# Fitting a minibinder to a charged surface of a MarR family regulator

The site on this MarR family transcriptional regulator posed a problem of mixed chemistry. Acidic and basic side chains lay among alanines, threonines and a glycine-rich loop, leaving a helical binder to accommodate both charges on a surface with few large hydrophobic groups.

Target sequence: MTDDGDRIAHLQDEWRRERPDLDPSPQGVIGRLHRVALLLTDRLTAVYAEYGLTEGDFDVLATLRRAGKPYERLAGELADHTLVTTGGLTKRVDRLEARGLVERRAEASDARRRLVRLTPEGKRLIDEAFTAHLANEHRLLDALGPEDTAALEPILTRWLALLDE

Starting binder sequence: SAEEILPEMLDELEAFYAEIHKILKELIEETEDPEEKEKLERQLRIAARNYSQGDHAIYNLYDIVEEMEKQ

In silico complex, binder last:
């Protein structure tokens, strides 16, 4: 496969010709990062779909799984722990419950507080999906190689922190 | 009402993806040319992404509707 960097470089050359008054150098970083993110999203969501999960479904199930046994979190705090899923969590939980993947419970110490917990079927499904998800991510990073991966991670960490400010 | 329509949209989105997935899988199975097969597989990945994006969009509407009803 030809390098997607050639495509971005070509676009930059066109803009240098059409708008010589502007500096298109930011496209070299931002354009490439955006395209990488899109291509990765294609590859990640395809794996979720093999398990009947959308990205939002996967995110919620994984969020419960990460909580540790008994794999539950307070319903009102669920959005604080998801990676990408922010909207409609009450309704998403309703539909996941209808699928038998999660269940709602009252908290033992305060019946007014509601918990969302993985069912045994939900745990089995997310464990299988997450295993496939990580195997896929390892394959994607194998192509980049360990040296470039190690160099890239701190840069992304710093950039995320800057954008959160 | 939005509370009746949004679940139907989620059901319809899932059904559309299921049909697209079925069609593409059958075409991939029937295709012998590796280059054409890879093109179909790319389309399947794009369909999966579109399914996830539509899913997010519909669920985000629940929040908007719920907030408006509080006002």
């Amino acid at each position: 496969m030809t390098d997607d960097g050639d495509r971005i470089a070509h676009l930059q050359d066109e803009w240098r010709r059409e708008r010589p008054d502007l500096d298109p150098s930011p496209q070299g970083v931002i354009g490439r990062l955006h395209r990488v993110a899109l291509l990765l999203t294609d590859r990640l969501t395809a794996v979720y779909a093999e398990y009947g999960l959308t990205e939002g479904d996967f995110d919620v199930l994984a969020t419960l799984r990460r909580a540790g046994k008994p794999y539950e979190r307070l319903a009102g705090e669920l959005a604080d722990h998801t990676l990408v899923t922010t909207g409609g969590l009450t309704k998403r939980v309703d539909r996941l419950e209808a699928r038998g993947l999660v269940e709602r419970r009252a908290e033992a110490s305060d019946a007014r507080r509601r918990l969302v917990r993985l069912t045994p079927e939900g745990k089995r499904l997310i464990d299988e999906a997450f295993t496939a998800h990580l195997a896929n991510e390892h394959r994607l990073l194998d192509a980049l190689g360990p040296e470039d991966t190690a160099a890239l991670e701190p840069i992304l960490t710093r950039w995320l922190a800057l954008l959160d400010e | 009402s939005a509370e009746e329509i949004l679940p139907e949209m989620l059901d319809e989105l899932e059904a559309f993806y299921a049909e697209i997935h079925k069609i593409l899988k059958e075409l991939i199975e029937e295709t012998e040319d590796p280059e054409e097969k890879e093109k179909l597989e790319r389309q399947l990945r794009i369909a999966a992404r579109n399914y996830s994006q539509g899913d997010h969009a519909i669920y985000n509407l629940y929040d908007i509707v719920e907030e408006m009803e509080k006002q």

All structures and binding effects were computed, and none was tested experimentally. Each design was built from and compared with the best so far, the working design. Swaps refer to the binder, and target residues are identified as such.

## 1. p.Pro7Asp + p.Leu44Tyr

Pro7, in the first helix, grazed target Arg95, while Leu44, in the second, had no steady partner. The swaps were predicted to strengthen binding and were kept. Asp7 formed a salt bridge with target Lys91, and Tyr44 packed against target Ala46 while hydrogen-bonding to target Glu50. Either may have helped, as may a new bridge from Glu14 to target Arg95.

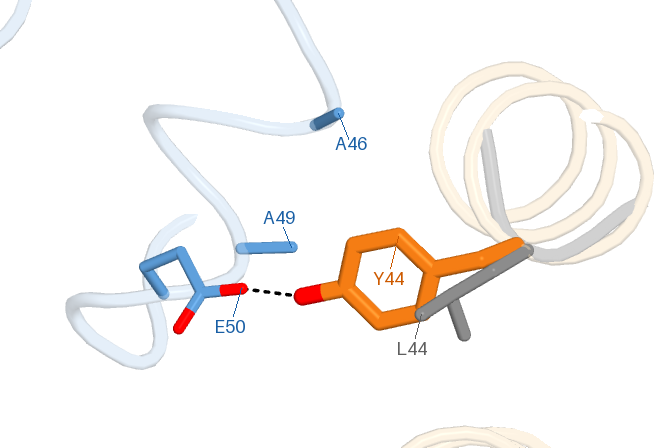
The p.Leu44Tyr swap beside target Ala46, Ala49 and Glu50, with the old side chain gray, the new one orange and target residues blue. Throughout, dashed lines are the polar contacts of just the one model drawn; the description keeps to bonds found in a majority of the models.

## 2. p.Glu3Gln + p.Asp11Asn + p.Asp55Asn

Glu3 brushed target Lys91, and Asp11 paired with target Arg95. Asp55 bridged to target Arg92 and hydrogen-bonded to target Thr54. Predicted affinity fell sharply. Both salt bridges became hydrogen bonds, and Asn55 lost the bond to the threonine. Removing negative charge opposite a basic patch was a plausible cause.

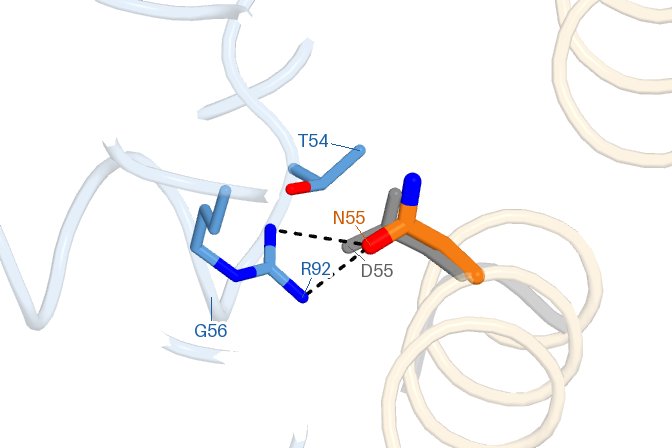
The p.Asp55Asn swap near target Thr54, Gly56 and Arg92.

## 3. p.Leu10Glu + p.Arg49Lys

Leu10 rested against target Arg95, while Arg49 lay along target Thr41 and Asp42, forming a salt bridge with the latter. This design underperformed in silico. Lys49 preserved the bridge but lacked the arginine's contact with target Leu38. Glu10 still packed against target Arg95 without pairing with its charge, perhaps a poor exchange for a hydrophobic side chain.

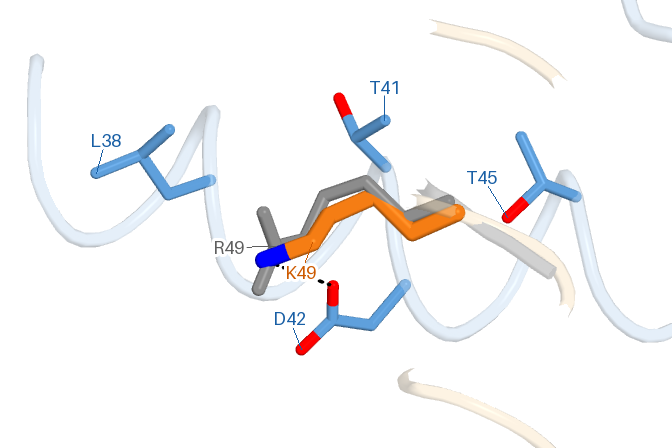
The p.Arg49Lys swap with target Leu38, Thr41, Asp42 and Thr45.

## 4. p.Asp11Lys + p.Lys25Tyr + p.Ser52Leu

Asp11 and Lys25 formed salt bridges with target Arg95 and Glu50, respectively. Ser52 sat against target Thr45 and hydrogen-bonded to the backbone of target Glu55. The design fared far worse in silico, yielding no reliable binding geometry. Charge reversal, a lost ion pair or crowding by leucine could each have been responsible.

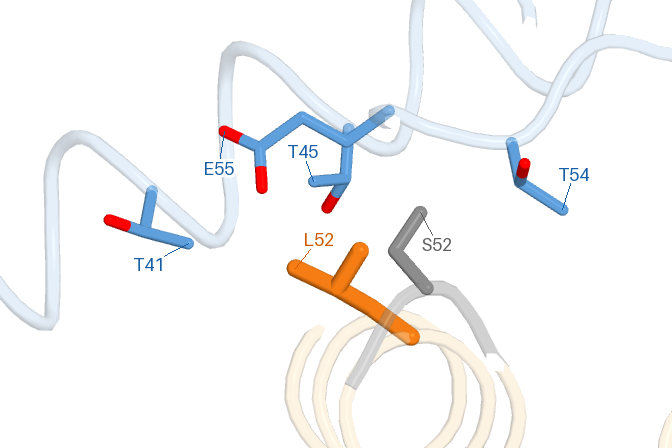
The p.Ser52Leu swap amid target Thr41, Thr45, Thr54 and Glu55.

## 5. p.Glu3Asp + p.Tyr62Asp

Both original residues met target Lys91, Glu3 only lightly and Tyr62 by packing. Predicted affinity was essentially unchanged, and the swaps were not retained. Asp3 gained a salt bridge to the lysine, and Asp62 still lay against it. Gains and losses may have cancelled, since target Arg95 also exchanged Glu14 for Asp7 as a partner.

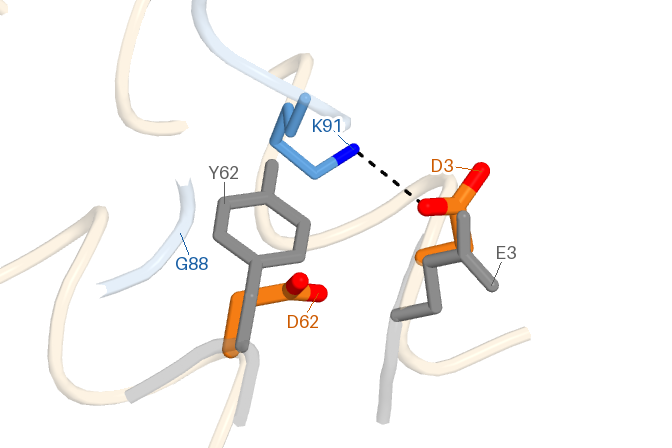
The p.Tyr62Asp + p.Glu3Asp swaps near target Gly88 and Lys91.

## 6. p.Lys25Ala + p.Tyr44Ala + p.Asp63Asn

Lys25 and Tyr44 both engaged target Glu50, while Asp63 lay against target Gly87 and hydrogen-bonded to the backbone of target Gly88. The modelled interface deteriorated severely. Asn63 kept the hydrogen bond but not the packing, and neither alanine held a contact. Leaving the target glutamate without these partners probably contributed.

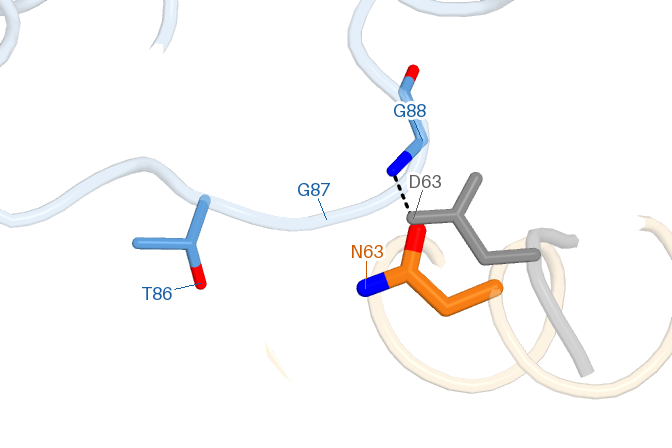
The p.Asp63Asn swap beside target Thr86, Gly87 and Gly88.

## 7. p.His21Leu + p.Asn60Asp

His21 skimmed target Ala49, and Asn60 hydrogen-bonded to the backbone of target Gly87. Predicted affinity increased, making this the working design. Leu21 remained marginal, however, and Asp60 only brushed target Thr86 and Gly87, so the contacts did not explain the gain.

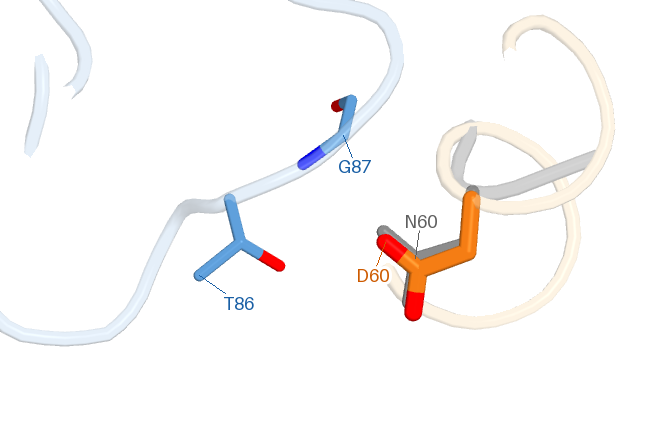
The p.Asn60Asp swap next to target Thr86 and Gly87.

## 8. p.Asp11Gly + p.Glu14Asp + p.Asp60Phe

Asp11 and Glu14 both paired with target Arg95, whereas Asp60 lightly touched the target's glycine-rich loop. These swaps were predicted to weaken binding. Asp14 maintained its salt bridge, Gly11 could form none, and Phe60 found no partner. Glycine may also have loosened the first helix.

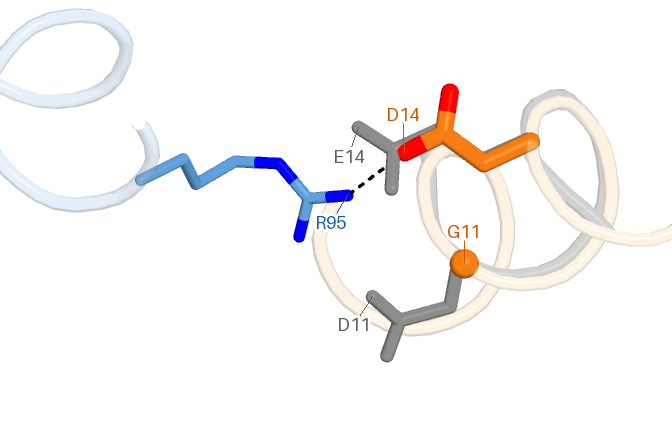
The p.Glu14Asp + p.Asp11Gly swaps opposite target Arg95.

## 9. p.Arg45Phe + p.Ala48Arg

Arg45 packed against target Asp42 and Arg43, despite sharing the latter's charge, and Ala48 sat against target Ala46. The design underperformed badly in silico and could not be placed with confidence. Possibly arginine was too large for the alanine's space, or phenylalanine ill suited to charged neighbours.

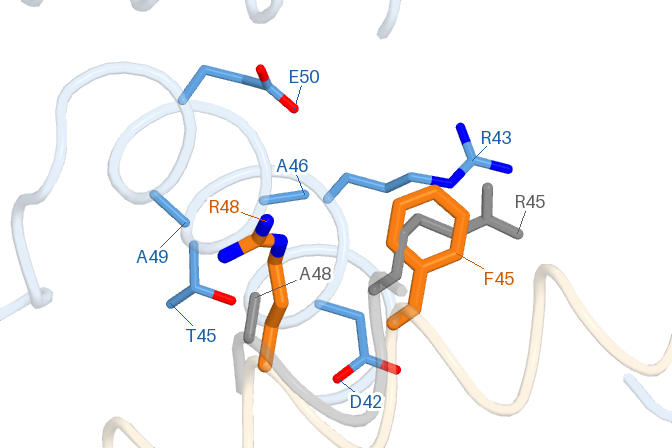
The p.Arg45Phe + p.Ala48Arg swaps with target Asp42, Arg43, Thr45, Ala46, Ala49 and Glu50.

## 10. p.Tyr51Trp + p.Asp55Gln

Tyr51 packed against target Thr54. Asp55 bonded to target Thr54 and Arg92 but lay near the like charge of target Asp57. Predicted affinity held level, and the working design stood. Trp51 spread across target Ala49, Gly52, Leu53 and Thr54, while Gln55 hydrogen-bonded to all of the aspartate's neighbours named above. Losses may have offset these gains, including the salt bridges of Asp55 and Glu14 and a hydrogen bond from His56 to target Glu55.

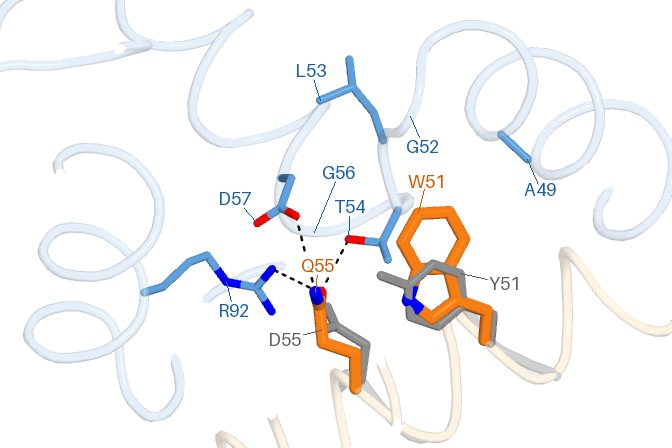
The p.Asp55Gln + p.Tyr51Trp swaps with target Ala49, Gly52, Leu53, Thr54, Gly56, Asp57 and Arg92.

## 11. p.Asp55Lys + p.Asp63Gly

Asp55 paired with target Arg92, and Asp63 bonded to the backbone of target Gly88. The computed result was far poorer, with no dependable arrangement of the complex. Lysine might have been repelled by the arginine, while glycine removed the side chain that had met the loop.

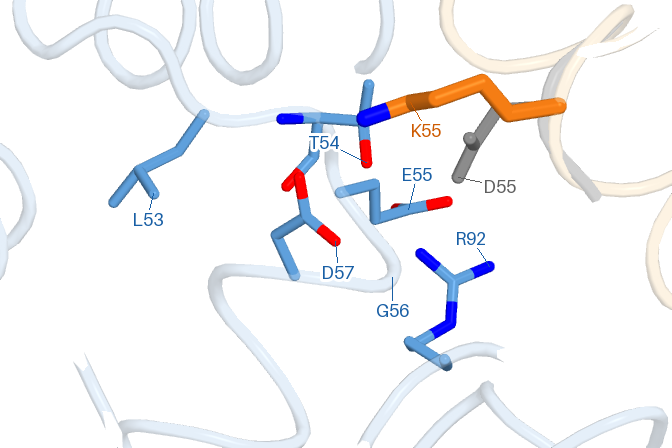
The p.Asp55Lys variant laid onto the earlier design's pose, with target Leu53, Thr54, Glu55, Gly56, Asp57 and Arg92.

## 12. p.Leu10Ile + p.Asp55Thr

Leu10 leaned on target Arg95, and Asp55 linked target Thr54 and Arg92. Predicted affinity decreased steeply. Ile10 preserved its packing, whereas Thr55 merely rested against target Thr54. The threonine was the likelier cause, apparently being too short to maintain the polar links.

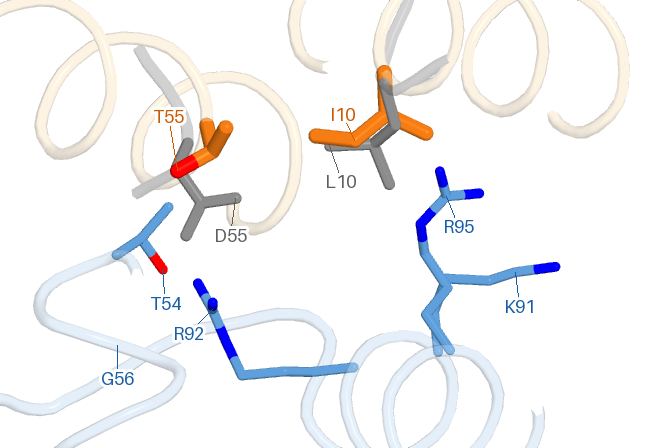
The p.Asp55Thr + p.Leu10Ile swaps with target Thr54, Gly56, Lys91, Arg92 and Arg95.

## 13. p.Tyr44Phe + p.Arg45Leu

Tyr44 covered target Ala46 and hydrogen-bonded to target Glu50, while Arg45 lay across target Asp42 and Arg43. The modelled interface deteriorated. Phe44 still packed but lacked the hydroxyl needed for the bond, and Leu45 touched only target Arg43. Arg49 also lost its backbone hydrogen bond to target Thr45. These polar contacts may have mattered more than relieving repulsion between arginines.

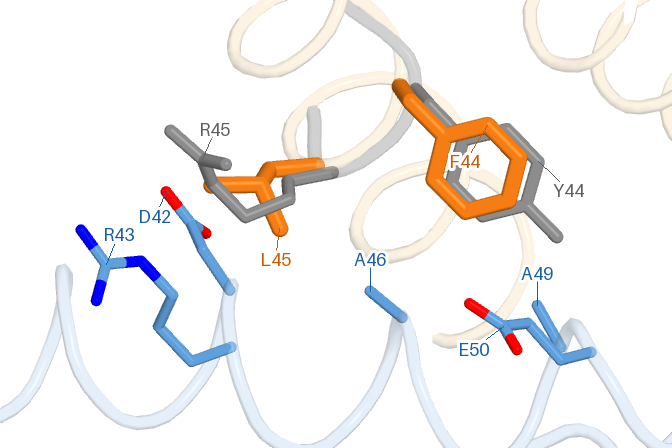
The p.Arg45Leu + p.Tyr44Phe swaps with target Asp42, Arg43, Ala46, Ala49 and Glu50.

## 14. p.Tyr51Trp + p.Gly54Gln + p.Asp55Gln

Tyr51 and Asp55 both met target Thr54, with Asp55 also bridging to target Arg92. Gly54, in the second helix, had no steady contact. This design outperformed the working design in silico and replaced it. Trp51 and Gln55 repeated their contacts from design 10, which differed only at position 54, so p.Gly54Gln made the difference in this background. Because Gln54 did not engage the target, it probably acted by steadying the helix, which glycine tends to destabilise.

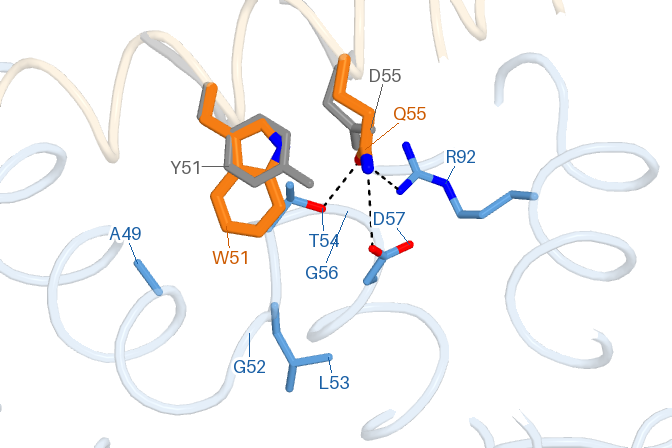
The p.Asp55Gln + p.Tyr51Trp swaps with target Ala49, Gly52, Leu53, Thr54, Gly56, Asp57 and Arg92.

## 15. p.Tyr44Val + p.Asp60Asn + p.Tyr62Phe

Tyr44 spanned target Ala46, Ala49 and Glu50, Asp60 grazed target Gly87, and Tyr62 lay on target Lys91. Binding was predicted to weaken. Asn60 and Phe62 behaved much like their predecessors, but Val44 lost contact and the bridge from Lys25 to target Glu50 disappeared. This suggested that valine lacked the necessary reach.

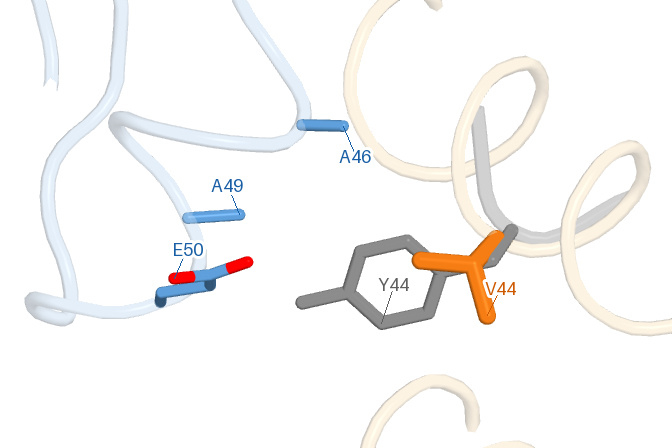
The p.Tyr44Val swap opposite target Ala46, Ala49 and Glu50.

## 16. p.Gln55Leu + p.Tyr62Gln

Gln55 hydrogen-bonded to target Thr54, Asp57 and Arg92, and Tyr62 packed against target Lys91. The modelled interface became much worse. Gln62 kept its contact, but Leu55 scarcely reached the threonine, and Tyr59 lost its backbone bond to target Gly88. Leucine's inability to satisfy these polar groups was the likely explanation.

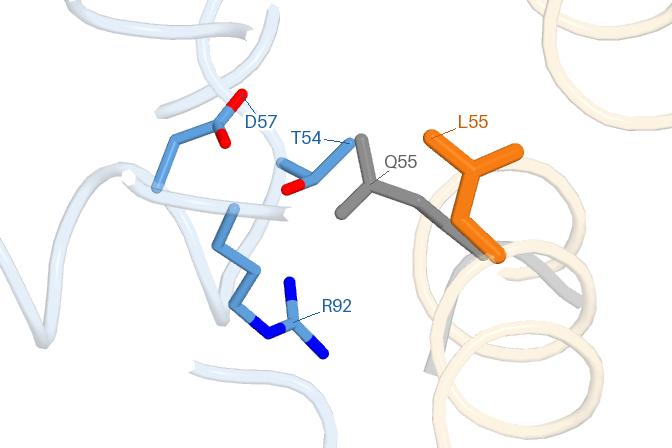
The p.Gln55Leu swap among target Thr54, Asp57 and Arg92.

## 17. p.Glu14Arg + p.Arg49Phe

Glu14 now only brushed target Arg95, while Arg49 paired with target Asp42 and made a backbone hydrogen bond to target Thr45. A large drop in predicted affinity followed. Arg14 pressed against the like charge of target Arg99, and Phe49 retained only packing on target Thr41. Both repulsion and the lost bonds probably contributed.

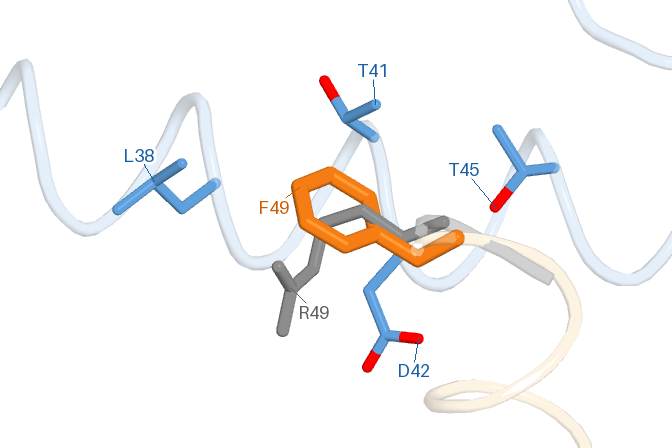
The p.Arg49Phe swap with target Leu38, Thr41, Asp42 and Thr45.

## What the predictions favored

Design 14 was the best overall, with a confidently modelled interface, and it far outperformed the start in silico. It carried p.Pro7Asp + p.His21Leu + p.Leu44Tyr + p.Tyr51Trp + p.Gly54Gln + p.Asp55Gln + p.Asn60Asp.

Final binder sequence: SAEEILDEMLDELEAFYAEILKILKELIEETEDPEEKEKLERQYRIAARNWSQQQHAIYDLYDIVEEMEKQ

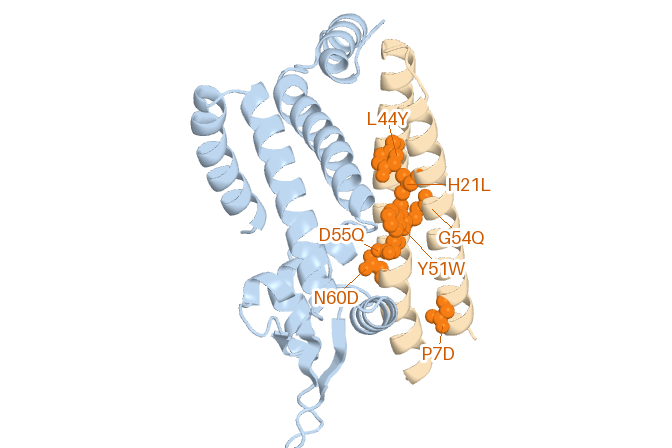
The final complex, with the target pale blue, the binder pale orange and side chains differing from the start as orange spheres.

Since swaps came in groups, most preferences remained inferences. The predictions favored acids at binder positions 3, 7 and 11 opposite target Lys91 and Arg95, with Leu10, Tyr59 and Tyr62 packed against this basic patch and Asp63 meeting the glycine-rich loop. Target Glu50 was best served by Lys25 and Tyr44, and target Asp42 by Arg45 and Arg49. Small residues remained at binder positions 48 and 52, while position 51 accepted tryptophan. Position 55 suited aspartate or glutamine, each able to bond to both target Thr54 and Arg92, and position 54 did better with helix-friendly glutamine than with glycine.

The predictions argued against placing positive charge opposite the basic patch, shortening Tyr44, crowding positions 48 and 52, or replacing bonded polar side chains with hydrophobic ones.